Interviewer: Which residue stands out at this site?

Designer: An aspartate in a loop of the target, a BMC domain-containing protein from Paenibacillus. It lies between a helix and a strand, facing the CDR3 loop of our nanobody. None of these binders has been made or tested, so structures and outcomes alike are computed.

Interviewer: The target sequence is MNRALATVKVRGLADVIRVFDLIVKNTYVELVKVLHETMGGSLVIIFRGSLGQVREAEALVMEMCILRNIDYELNVIPNFDFDIVALDNKGIEMN

The starting nanobody is QVQLVETGGGLVQAGGSLRLSCAASGSTFSINNMGWFRQAPGKEREFVATIKWDSGPAYYADSVKGRFTISRDNGKNMVYLQMHSLKPEDTAIYYCAASRGWTSPRPETYDYWGQGTQVTVSS

How do they meet?

Designer: Numbering runs sequentially along each chain, with no antibody scheme. The binder's CDR2 covers the target helix around Glu58, Met62 and Ile66, while CDR3 follows that aspartate, Asp71, and Tyr72. Replacements are always in the binder, and the residues they touch are the target's.

Interviewer: Take Gly101 to Asp with Arg106 to Gly. The glycine grazes Tyr72 and Glu73; the arginine touches Asn69 and forms a salt bridge with Asp71. Does this help, hurt or do neither?

Designer: It hurts predicted binding, and no reliable pose emerges. Removing a positive charge and adding a negative one probably suits this acidic patch poorly.

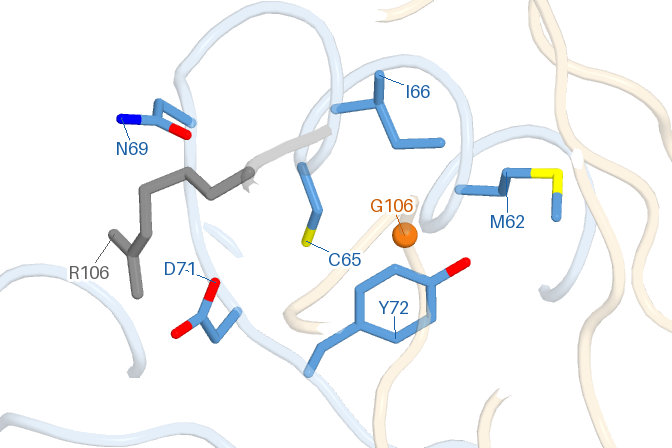
Arg106 to Gly, overlaid on the earlier pose near Asn69 and Asp71, with the old side chain gray, the new one orange and target residues blue. In every panel, a dashed line is a polar contact in that particular model; the discussion ignores those that don't recur across predictions.

Interviewer: Ala58 to Lys comes with Gly101 to Leu. The alanine only brushes Met62, and the glycine Tyr72 and Glu73. The effect?

Designer: Negative, by prediction, with the binder's placement uncertain. Both side chains grow, so crowding is plausible.

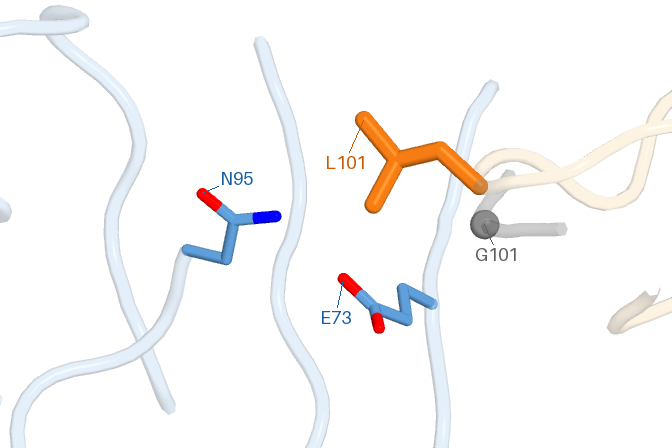
Gly101 to Leu, with the target's Glu73 and Asn95.

Interviewer: Thr50 to Asn is paired with Ser104 to Phe. The threonine skims Met62 and Ile66; the serine hydrogen-bonds to Asp71. Does this bind more tightly?

Designer: No, predicted binding is weaker, and the pose is unresolved. Phenylalanine cannot supply that hydrogen bond, and asparagine may be too polar for the hydrophobic helix face.

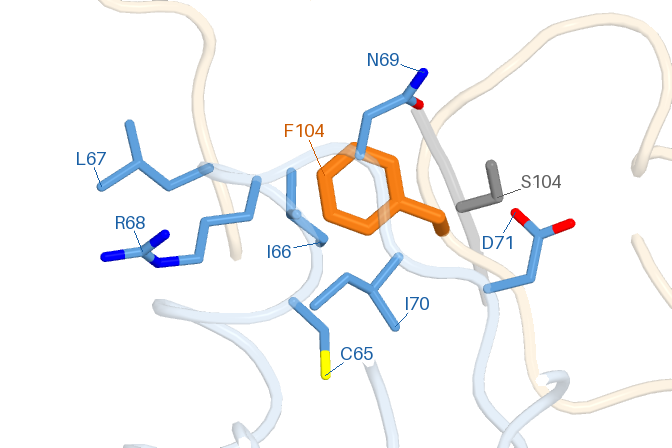
Ser104 to Phe, overlaid on the earlier pose near the target's Asn69, Ile70 and Asp71.

Interviewer: Consider Pro57 to Thr, Pro105 to Ser and Arg106 to Phe. Pro57 rests on Glu58 and Met62, Pro105 on Ile66 and Asn69, and Arg106 pairs with Asp71. Is binding raised, lowered or preserved?

Designer: Lowered, the model says, with no dependable arrangement. Giving up nonpolar packing or the salt bridge could each explain it.

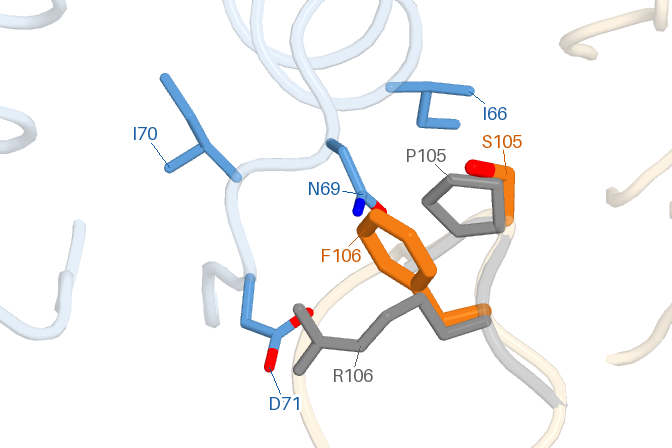
Arg106 to Phe and Pro105 to Ser, overlaid on the earlier pose beside the target's Ile66, Asn69 and Asp71.

Interviewer: Rate Thr50 to Val with Trp102 to Leu. The threonine lies at the edge of Met62 and Ile66, while the tryptophan spreads across Lys9, Val10, Arg11, Asp71 and Tyr72.

Designer: It helps in the prediction, and this becomes the working design. Val50 grazes Ile66, and Leu102 touches just Asp71 and Tyr72. The binder's Lys52 gains packing on Met62, and its Asp54 and Arg106 no longer sit close to the like charges of Glu58 and Arg11. A smaller side chain may let the binder settle better, though neither replacement can be credited alone.

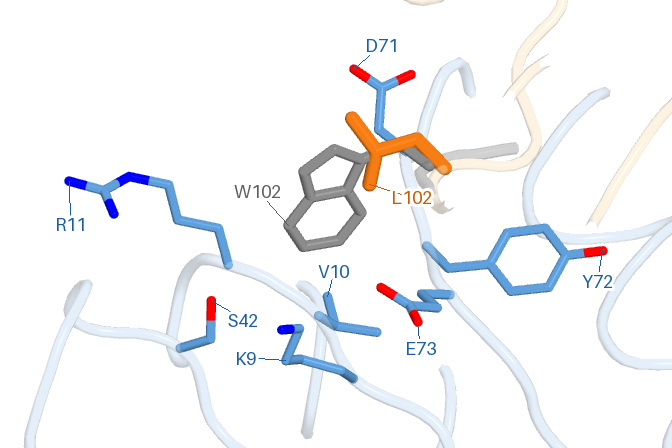
Trp102 to Leu, with the target's Lys9, Arg11, Asp71 and Tyr72.

Interviewer: What is the effect of Lys52 to His with Ser55 to Trp? The lysine lies on Met62 and hydrogen-bonds to the Leu74 backbone; the serine bonds to Glu58.

Designer: Negative, as modelled, and no clear pose forms. Histidine may lack lysine's reach, and tryptophan may be too bulky beside Glu58.

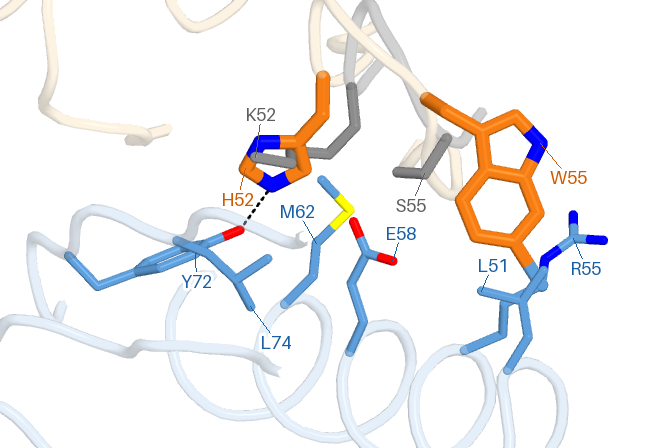
Lys52 to His and Ser55 to Trp, near the target's Glu58, Met62 and Leu74.

Interviewer: Now Thr103 to Tyr with Ser104 to Arg. The threonine packs against Tyr72, their backbones hydrogen-bonded, and the serine bonds to Asp71. Tighter than the working design?

Designer: No, it is predicted to be far weaker, without a trustworthy pose. Arginine might seem to suit Asp71, but large side chains probably cannot fit where the backbones approach so closely.

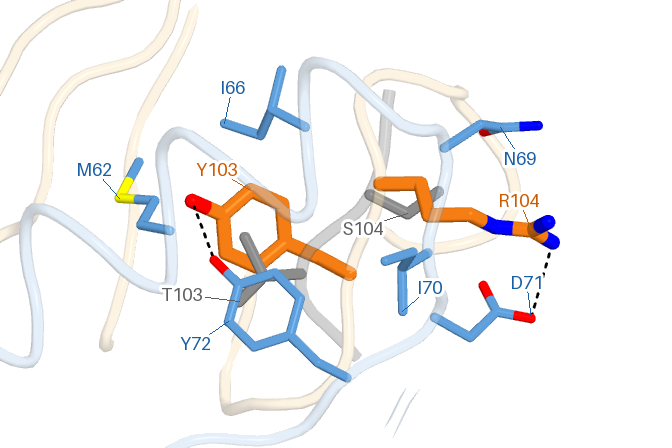
Thr103 to Tyr and Ser104 to Arg, beside the target's Asp71 and Tyr72.

Interviewer: Consider Tyr59 to Met with Ser104 to Ala. The tyrosine covers Met62, Glu63 and Ile66, and the serine has its bond to Asp71. Which way does binding move?

Designer: Sharply down in the prediction, leaving the pose in doubt. Alanine adds no bulk, so losing the serine's hydroxyl is a plausible cause, although the methionine may contribute.

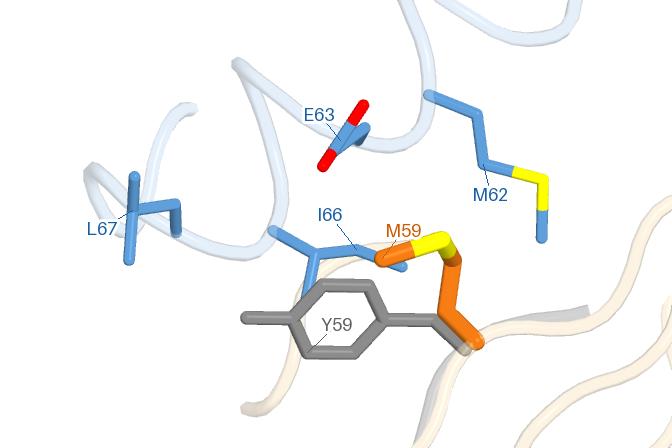
Tyr59 to Met, with the target's Met62, Glu63 and Ile66.

Interviewer: How would you rate Pro57 to Phe with Gly101 to Ala? The proline sits against the target's Glu58, Ala59 and Met62; the glycine hardly reaches Tyr72 and Glu73.

Designer: It helps computed binding, so both join the working design. Phe57 lies along the target's Arg55, Glu58 and Ala59, and Ala101 meets Glu73. The binder's Asp54 gains a salt bridge to Arg55 but nears Glu58 again, and its Tyr59 leaves Met62. The ring probably covers the helix well, while a methyl may fit at 101 where aspartate and leucine might not.

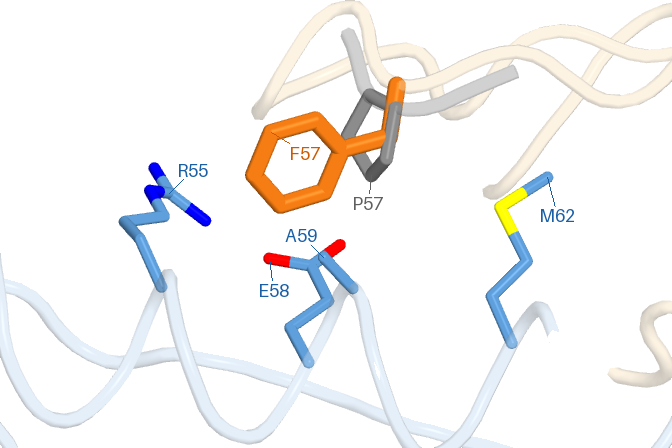
Pro57 to Phe, with the target's Arg55, Glu58, Ala59 and Met62.

Interviewer: Next are Asn32 to Lys in CDR1, Tyr59 to Ser and Pro105 to Ile. The asparagine hydrogen-bonds to Asn75 and the Leu74 backbone, the tyrosine touches Glu63 and Ile66, and the proline touches Ile66. The effect?

Designer: Positive, by prediction, and all three carry forward. Lys32 keeps only the Asn75 bond, Ser59 contacts Met62 and Ile66, and Ile105 spans Ile66 and Asn69. The binder's Phe47 and Val50 now press on Ile66, and Ser104 on Asp71. Perhaps removing the tyrosine lets nonpolar groups close around Ile66, but the contributions are inseparable.

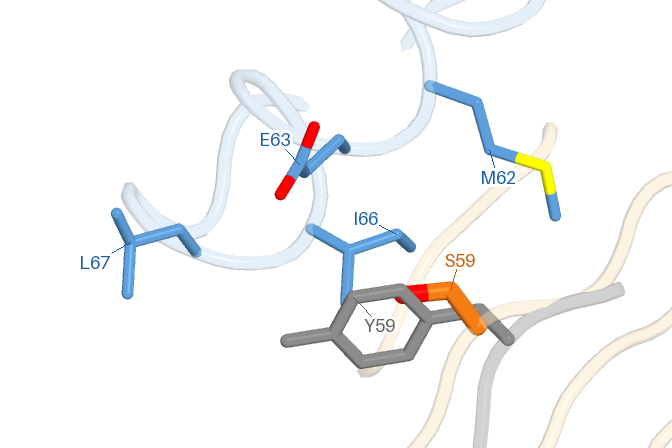
Tyr59 to Ser, with the target's Met62, Glu63 and Ile66.

Interviewer: Take Lys52 to Trp with Phe57 to Leu. The lysine reaches Met62 and the Leu74 backbone; the ring covers the target's Arg55, Glu58 and Ala59. Is binding tighter?

Designer: No, it is expected to be much weaker, and the binder finds no convincing position. A rigid ring probably cannot copy lysine's slender reach toward the strand.

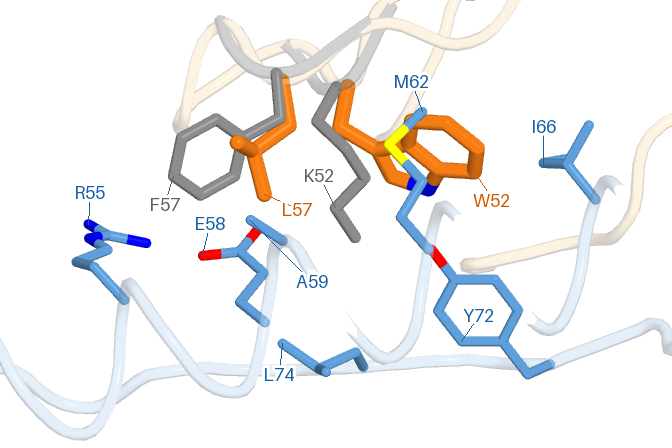
Lys52 to Trp and Phe57 to Leu, overlaid on the earlier pose near the target's Glu58, Met62 and Leu74.

Interviewer: Consider Phe57 to Leu again, giving up that ring on the helix, now with Ser55 to Val, where the serine bonds to Glu58. Raised, lowered or preserved?

Designer: Preserved, as computed, and the working design stays. Val55 only grazes the target's Arg55 and Glu58, while Leu57 touches Glu58, Ala59 and Met62. The binder's Lys52 picks up Glu58, and Ala101 loses Glu73. The serine's bond thus seems dispensable, and the tolerated leucine points to Trp52 as the previous design's problem.

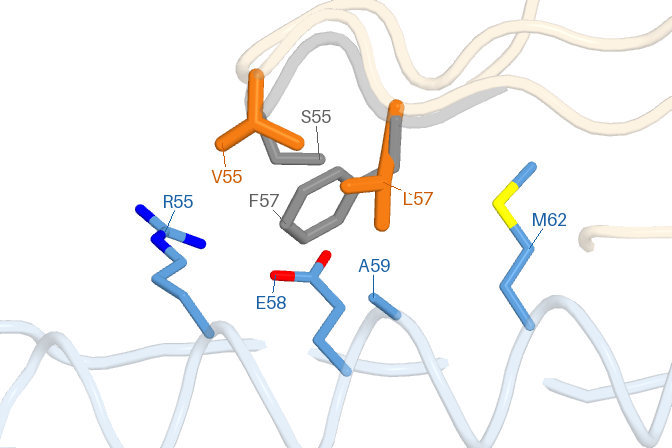
Phe57 to Leu and Ser55 to Val, with the target's Arg55, Glu58, Ala59 and Met62.

Interviewer: Rate Asp54 to Thr with Ser55 to Arg. The aspartate sits near the like-charged Glu58, the serine's hydrogen-bond partner.

Designer: It hurts predicted binding badly, with no credible pose. The charges look favorable for Glu58, so they don't readily explain it. Arginine may be too large here, or repelled by the target's own Arg55.

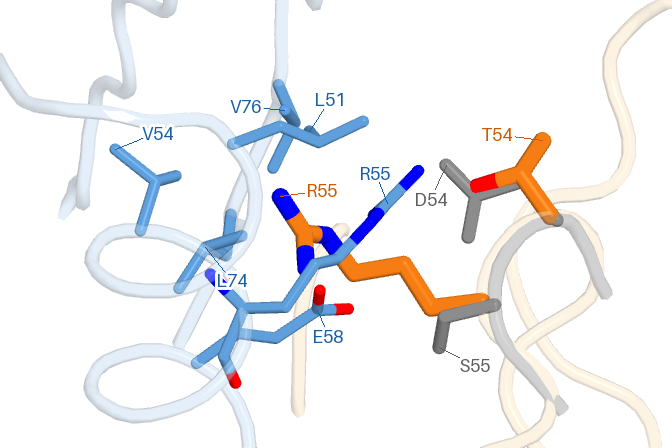
Ser55 to Arg and Asp54 to Thr, overlaid on the earlier pose near the target's Arg55 and Glu58.

Interviewer: What about Lys52 to Tyr, Thr103 to Lys and Ser104 to Phe? The old residues hydrogen-bond to Leu74, Tyr72 and Asp71, respectively. In a word?

Designer: Negative, and strongly so in the model, which settles on no pose. Added bulk probably disturbs polar anchors in both loops.

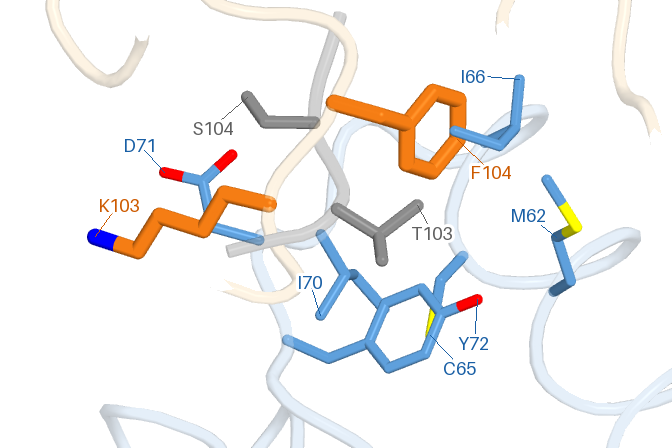
Ser104 to Phe and Thr103 to Lys, overlaid on the earlier pose beside the target's Asp71 and Tyr72.

Interviewer: Take Thr103 to Asn with Arg106 to Lys. The threonine lies against Tyr72, and the arginine pairs with Asp71. Does this bind more tightly?

Designer: No, predicted binding is far weaker and the geometry uncertain. Lysine keeps the charge but lacks arginine's forked tip, and asparagine lacks threonine's branch next to the backbone. Either could matter.

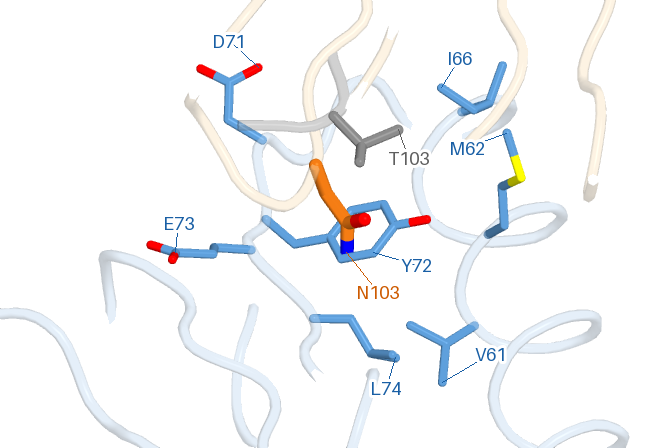
Thr103 to Asn, overlaid on the earlier pose near the target's Asp71, Tyr72 and Glu73.

Interviewer: Consider Phe57 to Met, Ser59 to Trp and Leu102 to Tyr. The phenylalanine covers the helix around Glu58, the serine meets Met62 and Ile66, and the leucine Asp71 and Tyr72. What happens to binding?

Designer: It falls steeply in the prediction, with no firm placement. Rings return to positions that shrank in improved designs, so they may obstruct the closer fit.

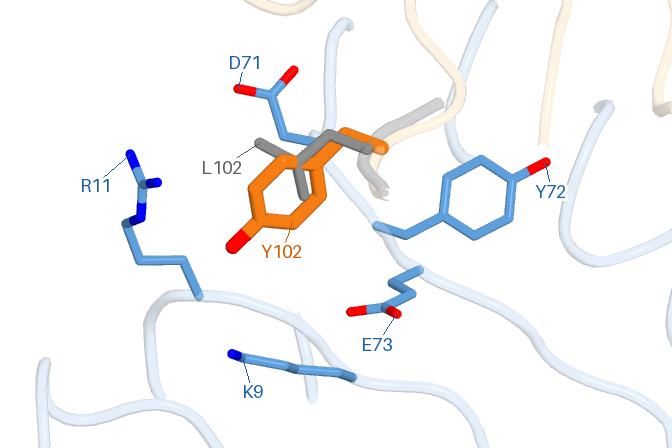
Leu102 to Tyr, with the target's Lys9, Arg11, Asp71 and Tyr72.

Interviewer: Rate Leu102 to Trp, Thr103 to Val and Arg106 to Tyr. The leucine touches Asp71 and Tyr72, the threonine holds Tyr72, and the arginine bridges to Asp71.

Designer: It hurts computed binding, though a pose survives. Trp102 adds Lys9, Arg11 and Glu73, and Val103 keeps both the packing and the backbone bond with Tyr72. Tyr106 rests on Asn69, the salt bridge is gone, and Ser104 no longer packs against Asp71. The broader contact apparently cannot offset a looser hold on that aspartate.

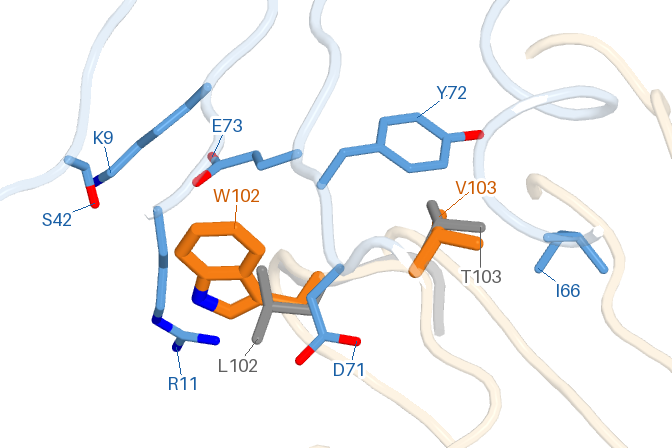
Leu102 to Trp and Thr103 to Val, with the target's Lys9, Arg11, Asp71 and Tyr72.

Interviewer: And the effect of Thr103 to Gly with Arg106 to Leu, where the old residues engage Tyr72 and Asp71?

Designer: Very negative, by prediction, with no stable picture of the complex. Glycine may loosen the backbone pairing, and leucine cannot form a salt bridge.

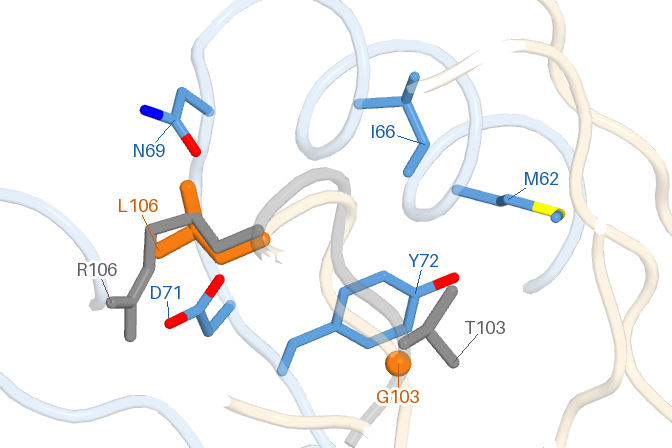
Thr103 to Gly and Arg106 to Leu, overlaid on the earlier pose near the target's Asp71 and Tyr72.

Interviewer: Which design is best overall?

Designer: The working design, carrying Lys32, Val50, Phe57, Ser59, Ala101, Leu102 and Ile105. It has a confidently modelled interface and is predicted to bind far better than the start.

Its sequence is QVQLVETGGGLVQAGGSLRLSCAASGSTFSIKNMGWFRQAPGKEREFVAVIKWDSGFASYADSVKGRFTISRDNGKNMVYLQMHSLKPEDTAIYYCAASRALTSIRPETYDYWGQGTQVTVSS

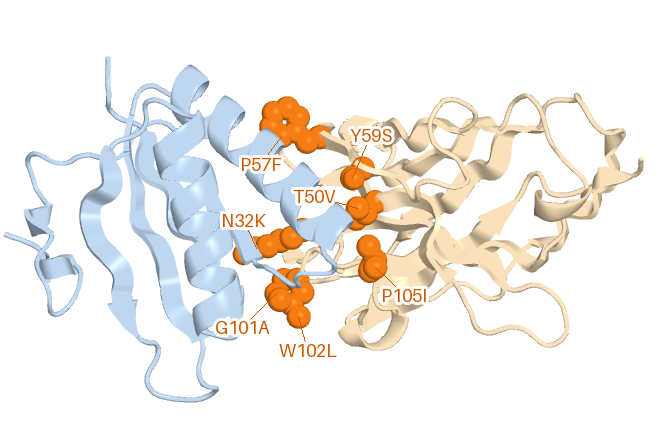
The final complex, with the target pale blue, the binder pale orange and side chains that differ from the start as orange spheres.

Interviewer: So what does this target want from a binder?

Designer: The predictions favor holding the target's Asp71 with Ser104 and Arg106, and pairing backbones with Tyr72 through a compact, branched residue such as Thr103. They favor a slender Lys52 reaching the Leu74 backbone, with Lys32 bonding to Asn75. On the target helix, they favor Phe47, Val50, a small Ser59 and Ile105 around Ile66, and phenylalanine or leucine at binder position 57. Alanine at 101 and leucine at 102 suit the adjoining strand and loop. They disfavor rings at binder positions 52, 59 and 102, bulk at 55, 101, 103 and 104, and losing Arg106. Since replacements always come in groups, each preference remains an inference.